Interviewer: The starting design is a 69-residue minibinder against a DUF2239 family protein from Alphaproteobacteria.

Starting design: MSEEELERLVRRIYRRARRFAKRASKRLRKEYGMSPKEVEKIEKIVMDIAEDEVESVRAKAEAEAAAKQ

Target: MRRLVDEARRADSGQTDRKAAHERTYRLLSGLAGNFPGYEEAIHALFAGADKAFAGRMAVWPPDVRDYALALAQPNLKTEGS

Here is the predicted structure of the unmutated complex.
């Protein structure tokens, strides 16, 4: 079996929510930000879970786009930690 | 999650998406030179994402309710 499916790692529902958040954020940014400065680095930071780097790469982007992308990247709209 | 909390969250998701789509279409066209076609595409993407978020939140609320029962 070549997939890296791992039931123990998926026991954390927060990890599943984070994956969904990353995917929707990527869908937004790939549709509108592909030619913005630092796009590739922002995408890498997004999927790496590096929140500060992600926000920093988008600092010079249109504020509306940056703010919405940050919101979409949150895994849970209701709670962030508690 | 209560039914009232779920409805508030769904409403917030749609409001956030709709607000962005409206503001971004104005700013992206005027300040960043996007064509009307590009803006229309972005608006559709944003609303599609919002629908997926709503489906996800509803599915989680149903699973939580089922787990409690």
């Amino acid at each position: 079996m070549r997939r890296l499916v791992d039931e123990a790692r998926r026991a954390d529902s927060g990890q599943t929510d984070r994956k969904a958040a990353h995917e929707r954020t990527y869908r937004l940014l790939s549709g509108l930000a592909g030619n913005f400065p630092g796009y590739e680095e922002a995408i890498h930071a997004l999927f790496a879970g590096a929140d500060k780097a992600f926000a920093g790469r988008m600092a010079v982007w249109p504020p509306d786009v940056r703010d919405y992308a940050l919101a979409l990247a949150q895994p849970n709209l209701k709670t962030e930690g508690s | 999650m209560s039914e009232e909390e779920l409805e508030r969250l769904v409403r917030r998701i749609y409001r956030r998406a709709r607000r962005f789509a409206k503001r971004a279409s104005k700013r992206l066209r005027k300040e960043y030179g996007m064509s009307p076609k590009e803006v229309e595409k972005i608006e559709k993407i944003v609303m599609d994402i919002a629908e997926d978020e709503v489906e996800s939140v509803r599915a989680k609320a149903e699973a939580e309710a089922a787990a409690k029962q």

How does the binder sit?

Designer: Every complex here is a computed model, so the outcomes are predictions too, with nothing measured. The binder lays two helices against the target. On the first, Phe20 rests against target Leu28, Asp64, Val65 and Tyr68, while binder Arg27 forms a salt bridge with target Asp64. On the second, Ile42 meets target Leu32, and Ile49 lies among target Arg24, Arg27, Leu28 and Leu72. Further along, binder Asp52, Glu53 and Lys60 pair with target Arg27, Arg24 and Asp17, respectively.

Interviewer: What does the binder swap Ile49Arg do?

Designer: It is predicted to be severely damaging. The isoleucine nestles between target leucines and arginines, whereas the mutant has no reliable placement on the target. A long, positive side chain probably suits neither the greasy leucines nor the like-charged arginines.

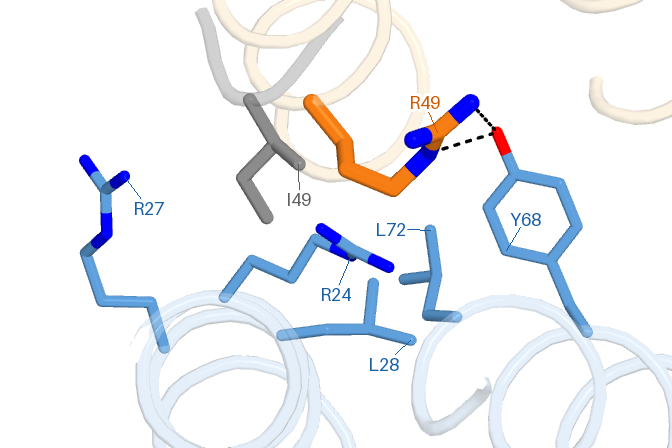
Ile49Arg, with the old side chain gray, the new one orange, and target Arg24, Arg27, Leu28, Tyr68 and Leu72 blue. In every panel, a dashed line is a polar contact in that particular model; the discussion ignores those that don't recur across predictions.

Interviewer: And Arg12Leu, on the first helix?

Designer: That swap is predicted to be tolerated, with no gain. The arginine has no lasting partner, and the leucine only grazes target Lys78 and Thr79, so little seems to depend on it.

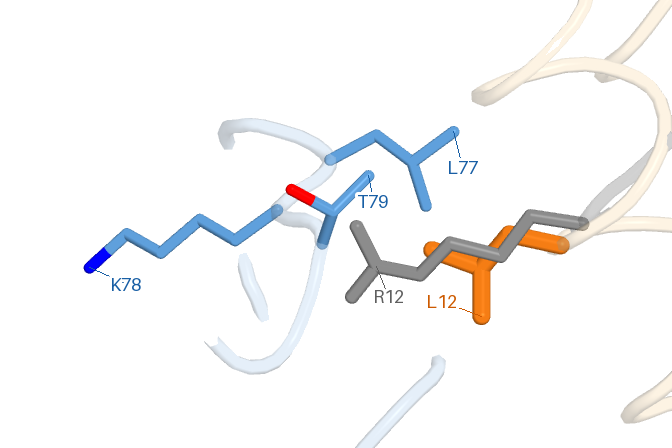
Arg12Leu beside target Leu77, Lys78 and Thr79.

Interviewer: How about Arg23Glu/Arg27Tyr?

Designer: The pair is predicted to be harmless, leaving things level. Binder position 23 skims target Asp64 either way. Binder Tyr27 leans on that aspartate in place of the salt bridge, and binder Tyr32 gains target Phe36. The bridge appears replaceable, at least in this combination.

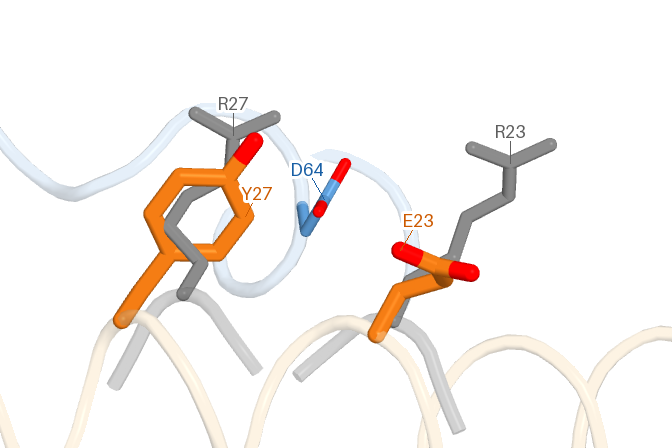
Arg23Glu/Arg27Tyr with target Asp64.

Interviewer: What comes of Lys30Arg/Ile42Val/Ile49Val?

Designer: This mutant is predicted to be tolerated, and the start remains the running best. Binder position 30 stays off the target, and Val42 still reaches target Leu32. Val49 keeps target Arg24, Arg27 and Leu72 but lets go of Leu28. Valine, one carbon shorter than isoleucine, seems to preserve enough packing.

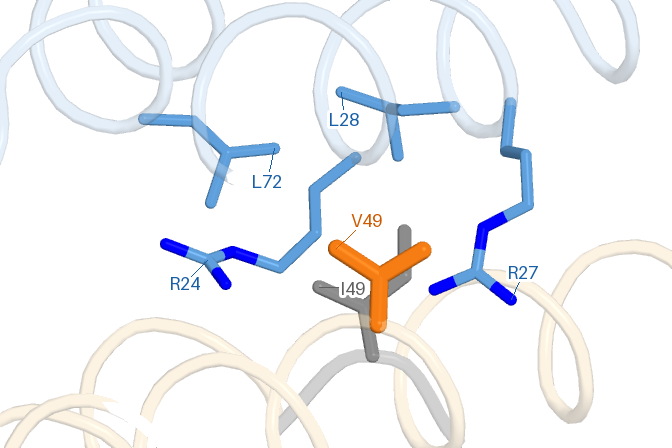
Ile49Val among target Arg24, Arg27, Leu28 and Leu72.

Interviewer: What about Ala24Ile?

Designer: It is predicted to be advantageous and becomes the running best. This first-helix alanine has no stable contact, while isoleucine reaches target Leu32. Covering that hydrophobic side chain plausibly outweighs the packing lost elsewhere by binder Tyr32, Met34 and Val46.

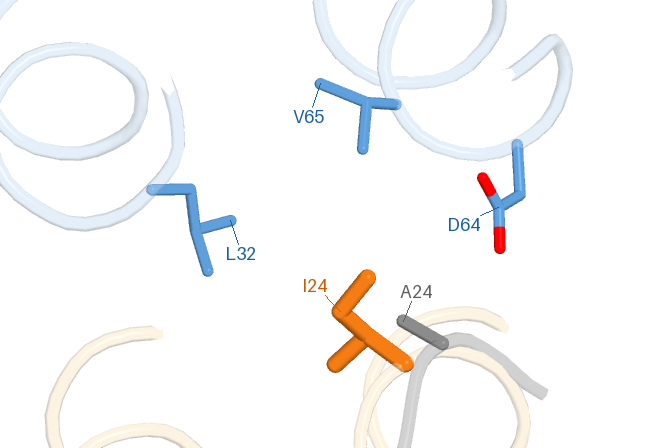
Ala24Ile near target Leu32, Asp64 and Val65.

Interviewer: On that background, how does Leu9Pro/Ala17Val/Asp48Glu fare?

Designer: The combination is predicted to be very harmful. Binder position 9 loses its hold on target Asn76, position 17 still just brushes target Tyr68, and Glu48 gains a salt bridge to target Arg27. Proline is the natural suspect, since it cannot donate the backbone hydrogen bond a helix needs, but its effect is not isolated.

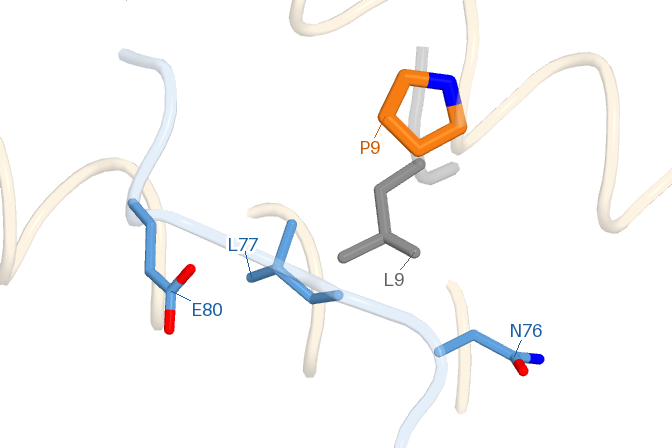
Leu9Pro with target Asn76, Leu77 and Glu80.

Interviewer: And Arg12Lys?

Designer: Lysine is predicted to be harmless, with no advantage. It keeps the positive charge and gives up only a faint touch on target Glu80, which again suggests a peripheral position.

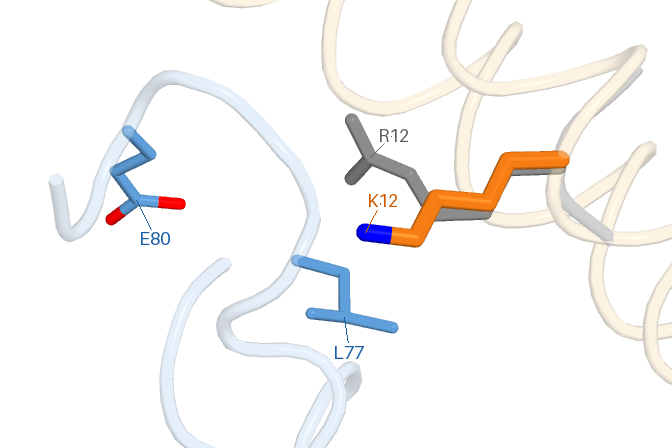
Arg12Lys near target Leu77 and Glu80.

Interviewer: What happens with Leu28Tyr/Ile49Val?

Designer: Together they are predicted to be helpful, and both enter the running best. Binder Leu28 has no regular partner, but tyrosine there lies against target Leu32 and hydrogen bonds to its backbone. Val49 keeps the isoleucine's neighbours. Binder Tyr32 also picks up target Phe36, and Ile45 meets target Gly31. The tyrosine is the likelier contributor, given its new contacts, though the swaps come together.

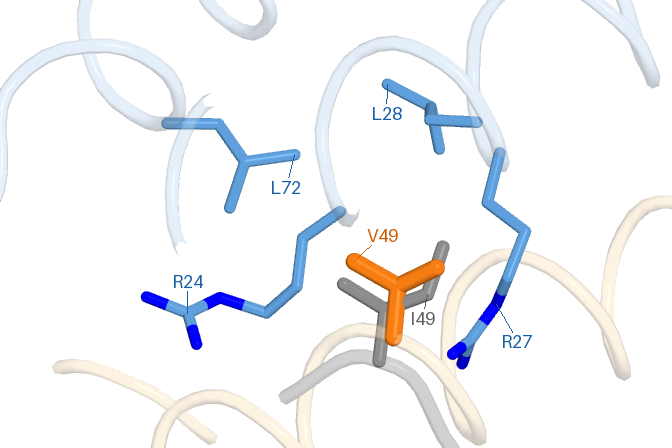
Ile49Val against target Arg24, Arg27, Leu28 and Leu72.

Interviewer: What does Ile24Phe do?

Designer: It is predicted to be damaging. In the running best, binder Ile24 touches target Val65. Phenylalanine reaches target Leu32 as well, but binder Tyr28 loses both its packing and its hydrogen bond there. The two rings probably compete for the same space.

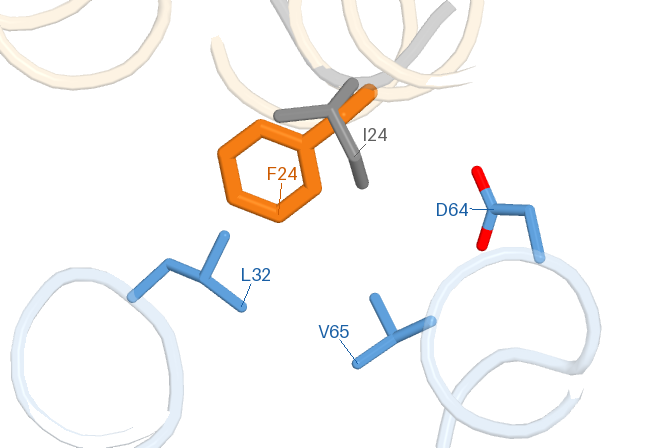
Ile24Phe beside target Leu32, Asp64 and Val65.

Interviewer: How about Leu9Arg/Phe20Leu/Arg27Met?

Designer: That mutant is predicted to be harmful. Binder Phe20 spans target Leu28, Leu32, Asp64, Val65 and Tyr68, while leucine retains only Asp64 and Tyr68. Binder Met27 stays on target Pro62 without the salt bridge to Asp64, and Arg9 merely skims target Asn76 and Thr79. The lost hydrophobic coverage may matter most, but any of the swaps could contribute.

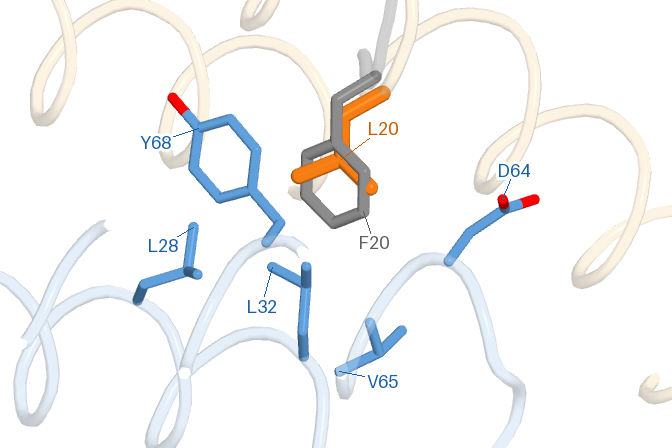
Phe20Leu with target Leu28, Leu32, Asp64, Val65 and Tyr68.

Interviewer: And Phe20Thr/Asp52Asn?

Designer: These swaps are predicted to be damaging. The small, polar Thr20 reaches only target Tyr68. Binder Asn52 hydrogen bonds to target Arg24 but lacks the charge to pair with target Arg27, and binder Tyr28 and Tyr32 lose packing too. The missing ring, the missing charge or both could be responsible.

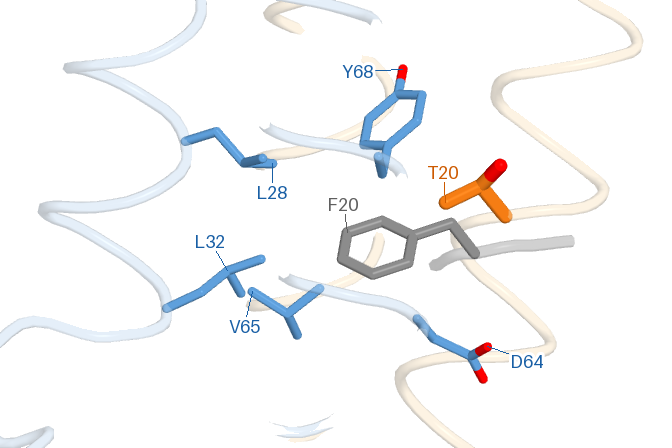
Phe20Thr facing target Leu28, Leu32, Asp64, Val65 and Tyr68.

Interviewer: What about Asp48Glu alone?

Designer: By itself it is predicted to be tolerated, and the running best stands. The aspartate hardly reaches target Arg27, and the glutamate makes no lasting contact this time. That points toward the other swaps as the trouble in the proline mutant.

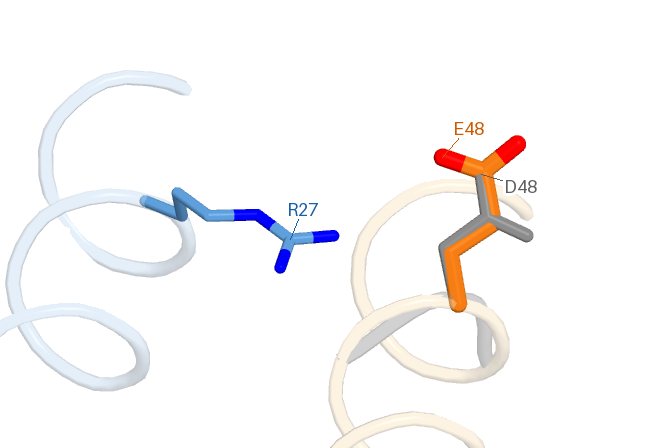
Asp48Glu beside target Arg27.

Interviewer: How does Tyr28Phe fare?

Designer: Phenylalanine is predicted to be harmless but no better, so tyrosine stays. The hydrogen bond to the backbone of target Leu32 disappears, while the ring still covers that leucine and also meets target Phe36. The hydroxyl therefore looks optional.

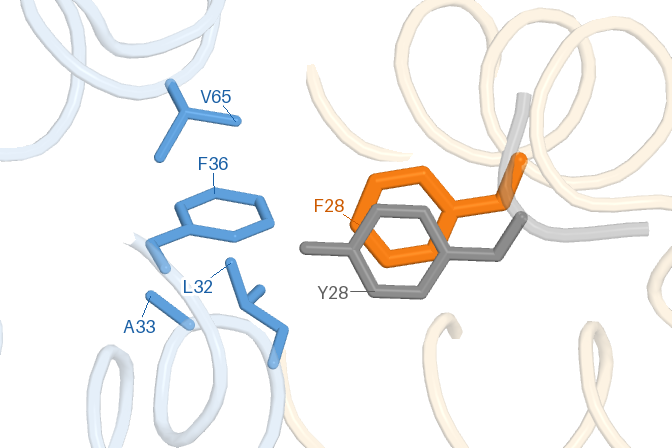
Tyr28Phe with target Leu32, Ala33, Phe36 and Val65.

Interviewer: And Tyr28Ala?

Designer: That swap is predicted to be harmful. Alanine loses both the hydrogen bond and the packing on target Leu32. Set beside the phenylalanine result, this suggests that the ring's reach and surface are what count here.

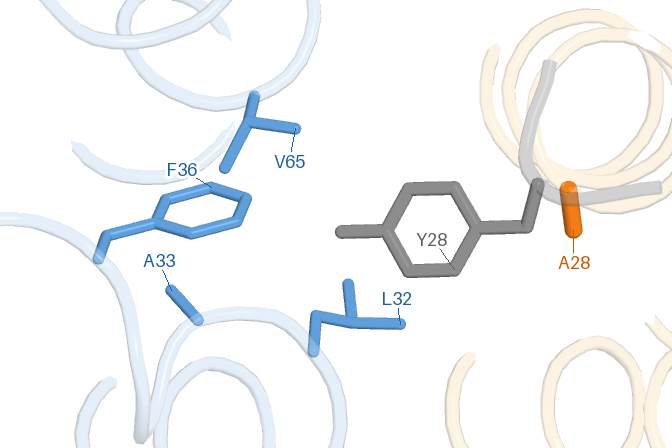
Tyr28Ala near target Leu32, Ala33, Phe36 and Val65.

Interviewer: What comes of Phe20Ile/Arg23Tyr?

Designer: The pair is predicted to be severely damaging. Binder Ile20 keeps target Asp64 and Tyr68 but gives up Leu28, Leu32 and Val65. Binder Tyr23 settles against target Asp64 and Val65, while binder Arg27 loses its salt bridge. Each mutant lacking Phe20 falls behind, which suggests the broad ring is hard to replace, although each carries other swaps.

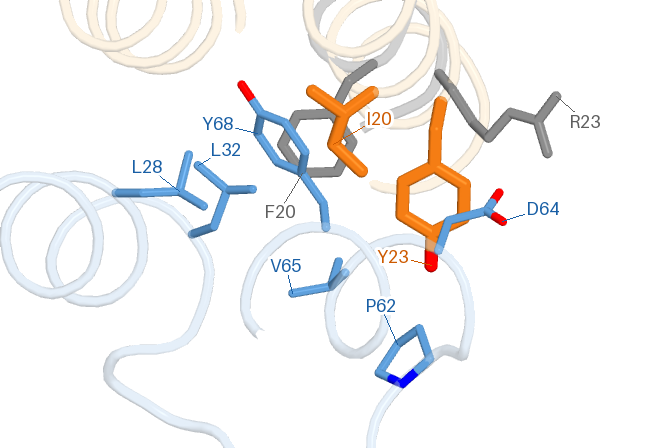
Phe20Ile/Arg23Tyr with target Leu28, Leu32, Pro62, Asp64, Val65 and Tyr68.

Interviewer: How about Met1Trp/Tyr28Val/Ser56Tyr?

Designer: This mutant is predicted to be harmful. Binder position 1 touches target Leu77 either way. Where Ser56 only grazes target Ala20 and Arg24, tyrosine spreads over a patch including target Thr16, Asp17 and Ala20 and hydrogen bonds to Asp17. Binder Val28, however, loses target Leu32, as alanine does, and that may outweigh the new contacts.

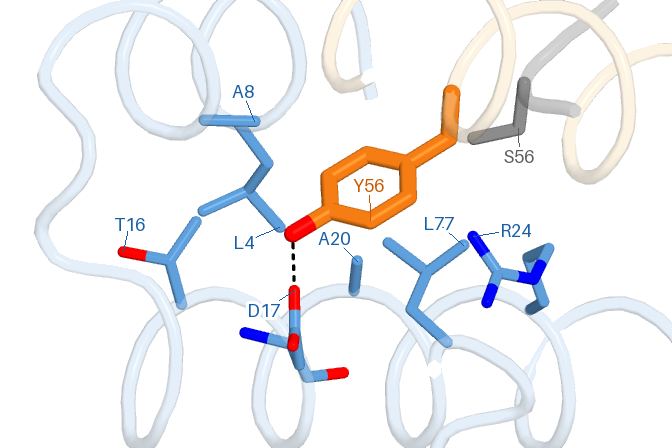
Ser56Tyr among target Leu4, Ala8, Thr16, Asp17, Ala20, Arg24 and Leu77.

Interviewer: And Ile45Leu/Ser56Tyr/Lys68Ala?

Designer: The combination is predicted to be advantageous and becomes the running best. Binder Tyr56 again covers target Thr16, Asp17 and Ala20, hydrogen bonding to the aspartate's side chain and backbone, now with binder Tyr28 in place. Leu45 keeps target Gly31 and adds target Leu28, while binder position 68 stays clear of the interface. Tyr56 and Leu45 are both plausible contributors, but neither is isolated.

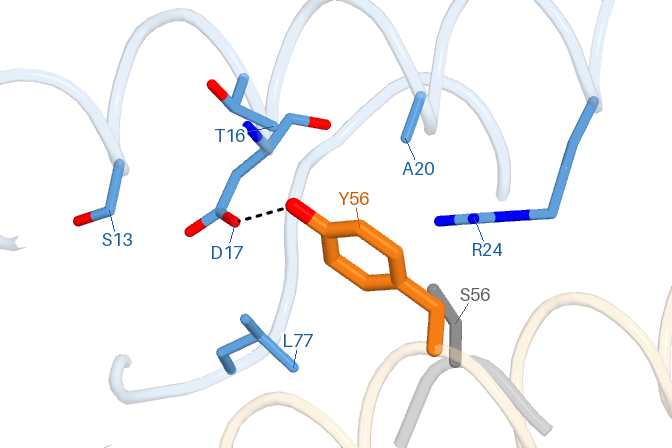
Ser56Tyr with target Ser13, Thr16, Asp17, Ala20, Arg24 and Leu77.

Interviewer: What does Leu9Phe/Val49Trp/Lys60Gly do?

Designer: It is predicted to be extremely harmful. Beforehand, binder Leu9 is marginal, Val49 sits among the target's leucines and arginines, and Lys60 engages target Ser13, Asp17 and Leu77. The mutant cannot be placed with confidence, so there are no new contacts to explain the result. Tryptophan may overfill the valine's site, while glycine removes a salt bridge and may loosen the helix.

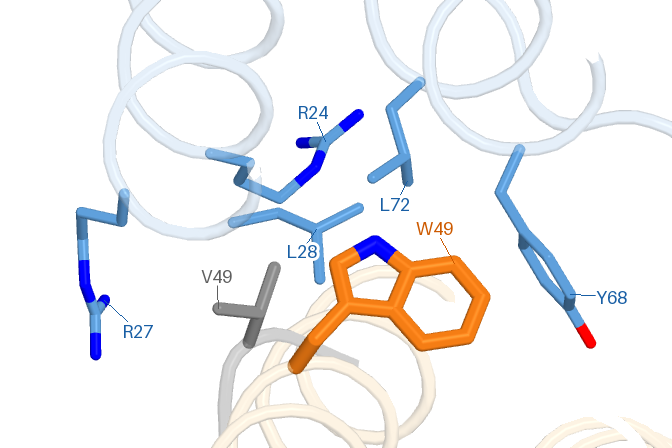
Val49Trp with target Arg24, Arg27, Leu28, Tyr68 and Leu72.

Interviewer: What about Ile42Ala/Leu45Gln?

Designer: Those swaps are predicted to be damaging. Binder Ala42 scarcely reaches target Leu32. Gln45 keeps target Gly31 and hydrogen bonds to the backbone of target Arg27, but loses target Leu28, and binder Val49 slips off target Leu72. The new polar contact apparently does not repay the lost hydrophobic packing.

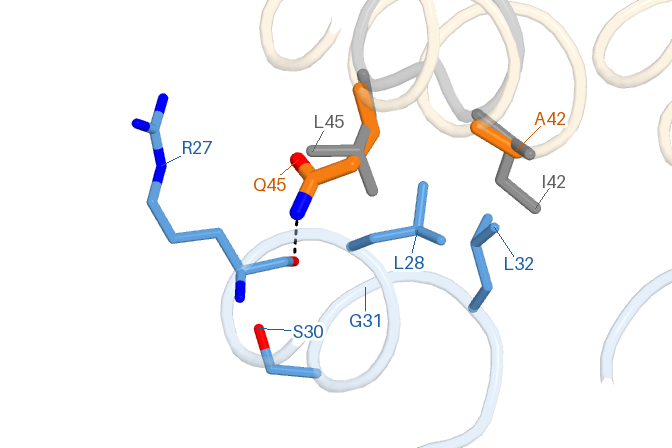
Ile42Ala/Leu45Gln beside target Arg27, Leu28, Ser30, Gly31 and Leu32.

Interviewer: Which design comes out best overall?

Designer: The one carrying Ala24Ile/Leu28Tyr/Ile45Leu/Ile49Val/Ser56Tyr/Lys68Ala. Relative to the start, that set is predicted to be highly advantageous, and its interface is modelled with confidence.

Its sequence is: MSEEELERLVRRIYRRARRFAKRISKRYRKEYGMSPKEVEKIEKLVMDVAEDEVEYVRAKAEAEAAAAQ

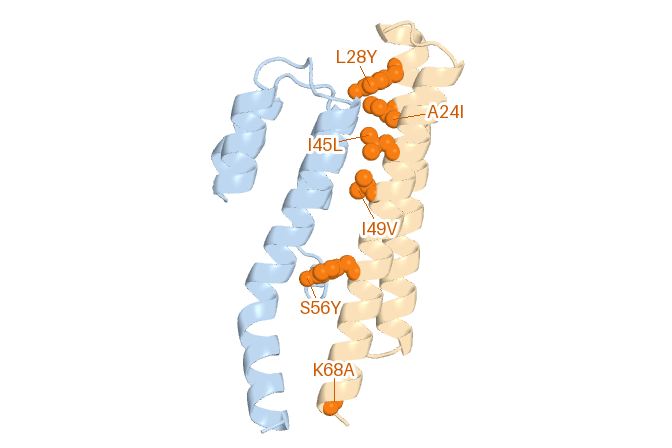
The whole final complex, with the target pale blue, the binder pale orange, and side chains that differ from the start as orange spheres.

Interviewer: So what does this target want from a binder?

Designer: The predictions favor hydrophobic coverage of target Leu28, Leu32, Val65 and Tyr68, with side chains sized to fit together. On the binder's first helix, that means phenylalanine at 20, isoleucine at 24, and tyrosine or phenylalanine at 28. On the second, it means isoleucine or valine at 42 and 49, and an aliphatic residue such as leucine at 45.

Beside that patch, the favored design pairs binder Asp52 with target Arg27 and sets binder Tyr56 and Lys60 against target Asp17, though the evidence for these comes from combined swaps. Binder positions 12 and 48 accept the swaps made there alone, and the salt bridge to target Asp64 appears negotiable.

The predictions argue against arginine at binder position 49, a small side chain at 28, and a ring at 24 that competes with the one at 28. Less directly, they disfavor tryptophan at 49, losing the ring at 20, proline within the first helix, and small or polar residues at 42 and 45. Added contacts seem to pay only when the central hydrophobic packing survives.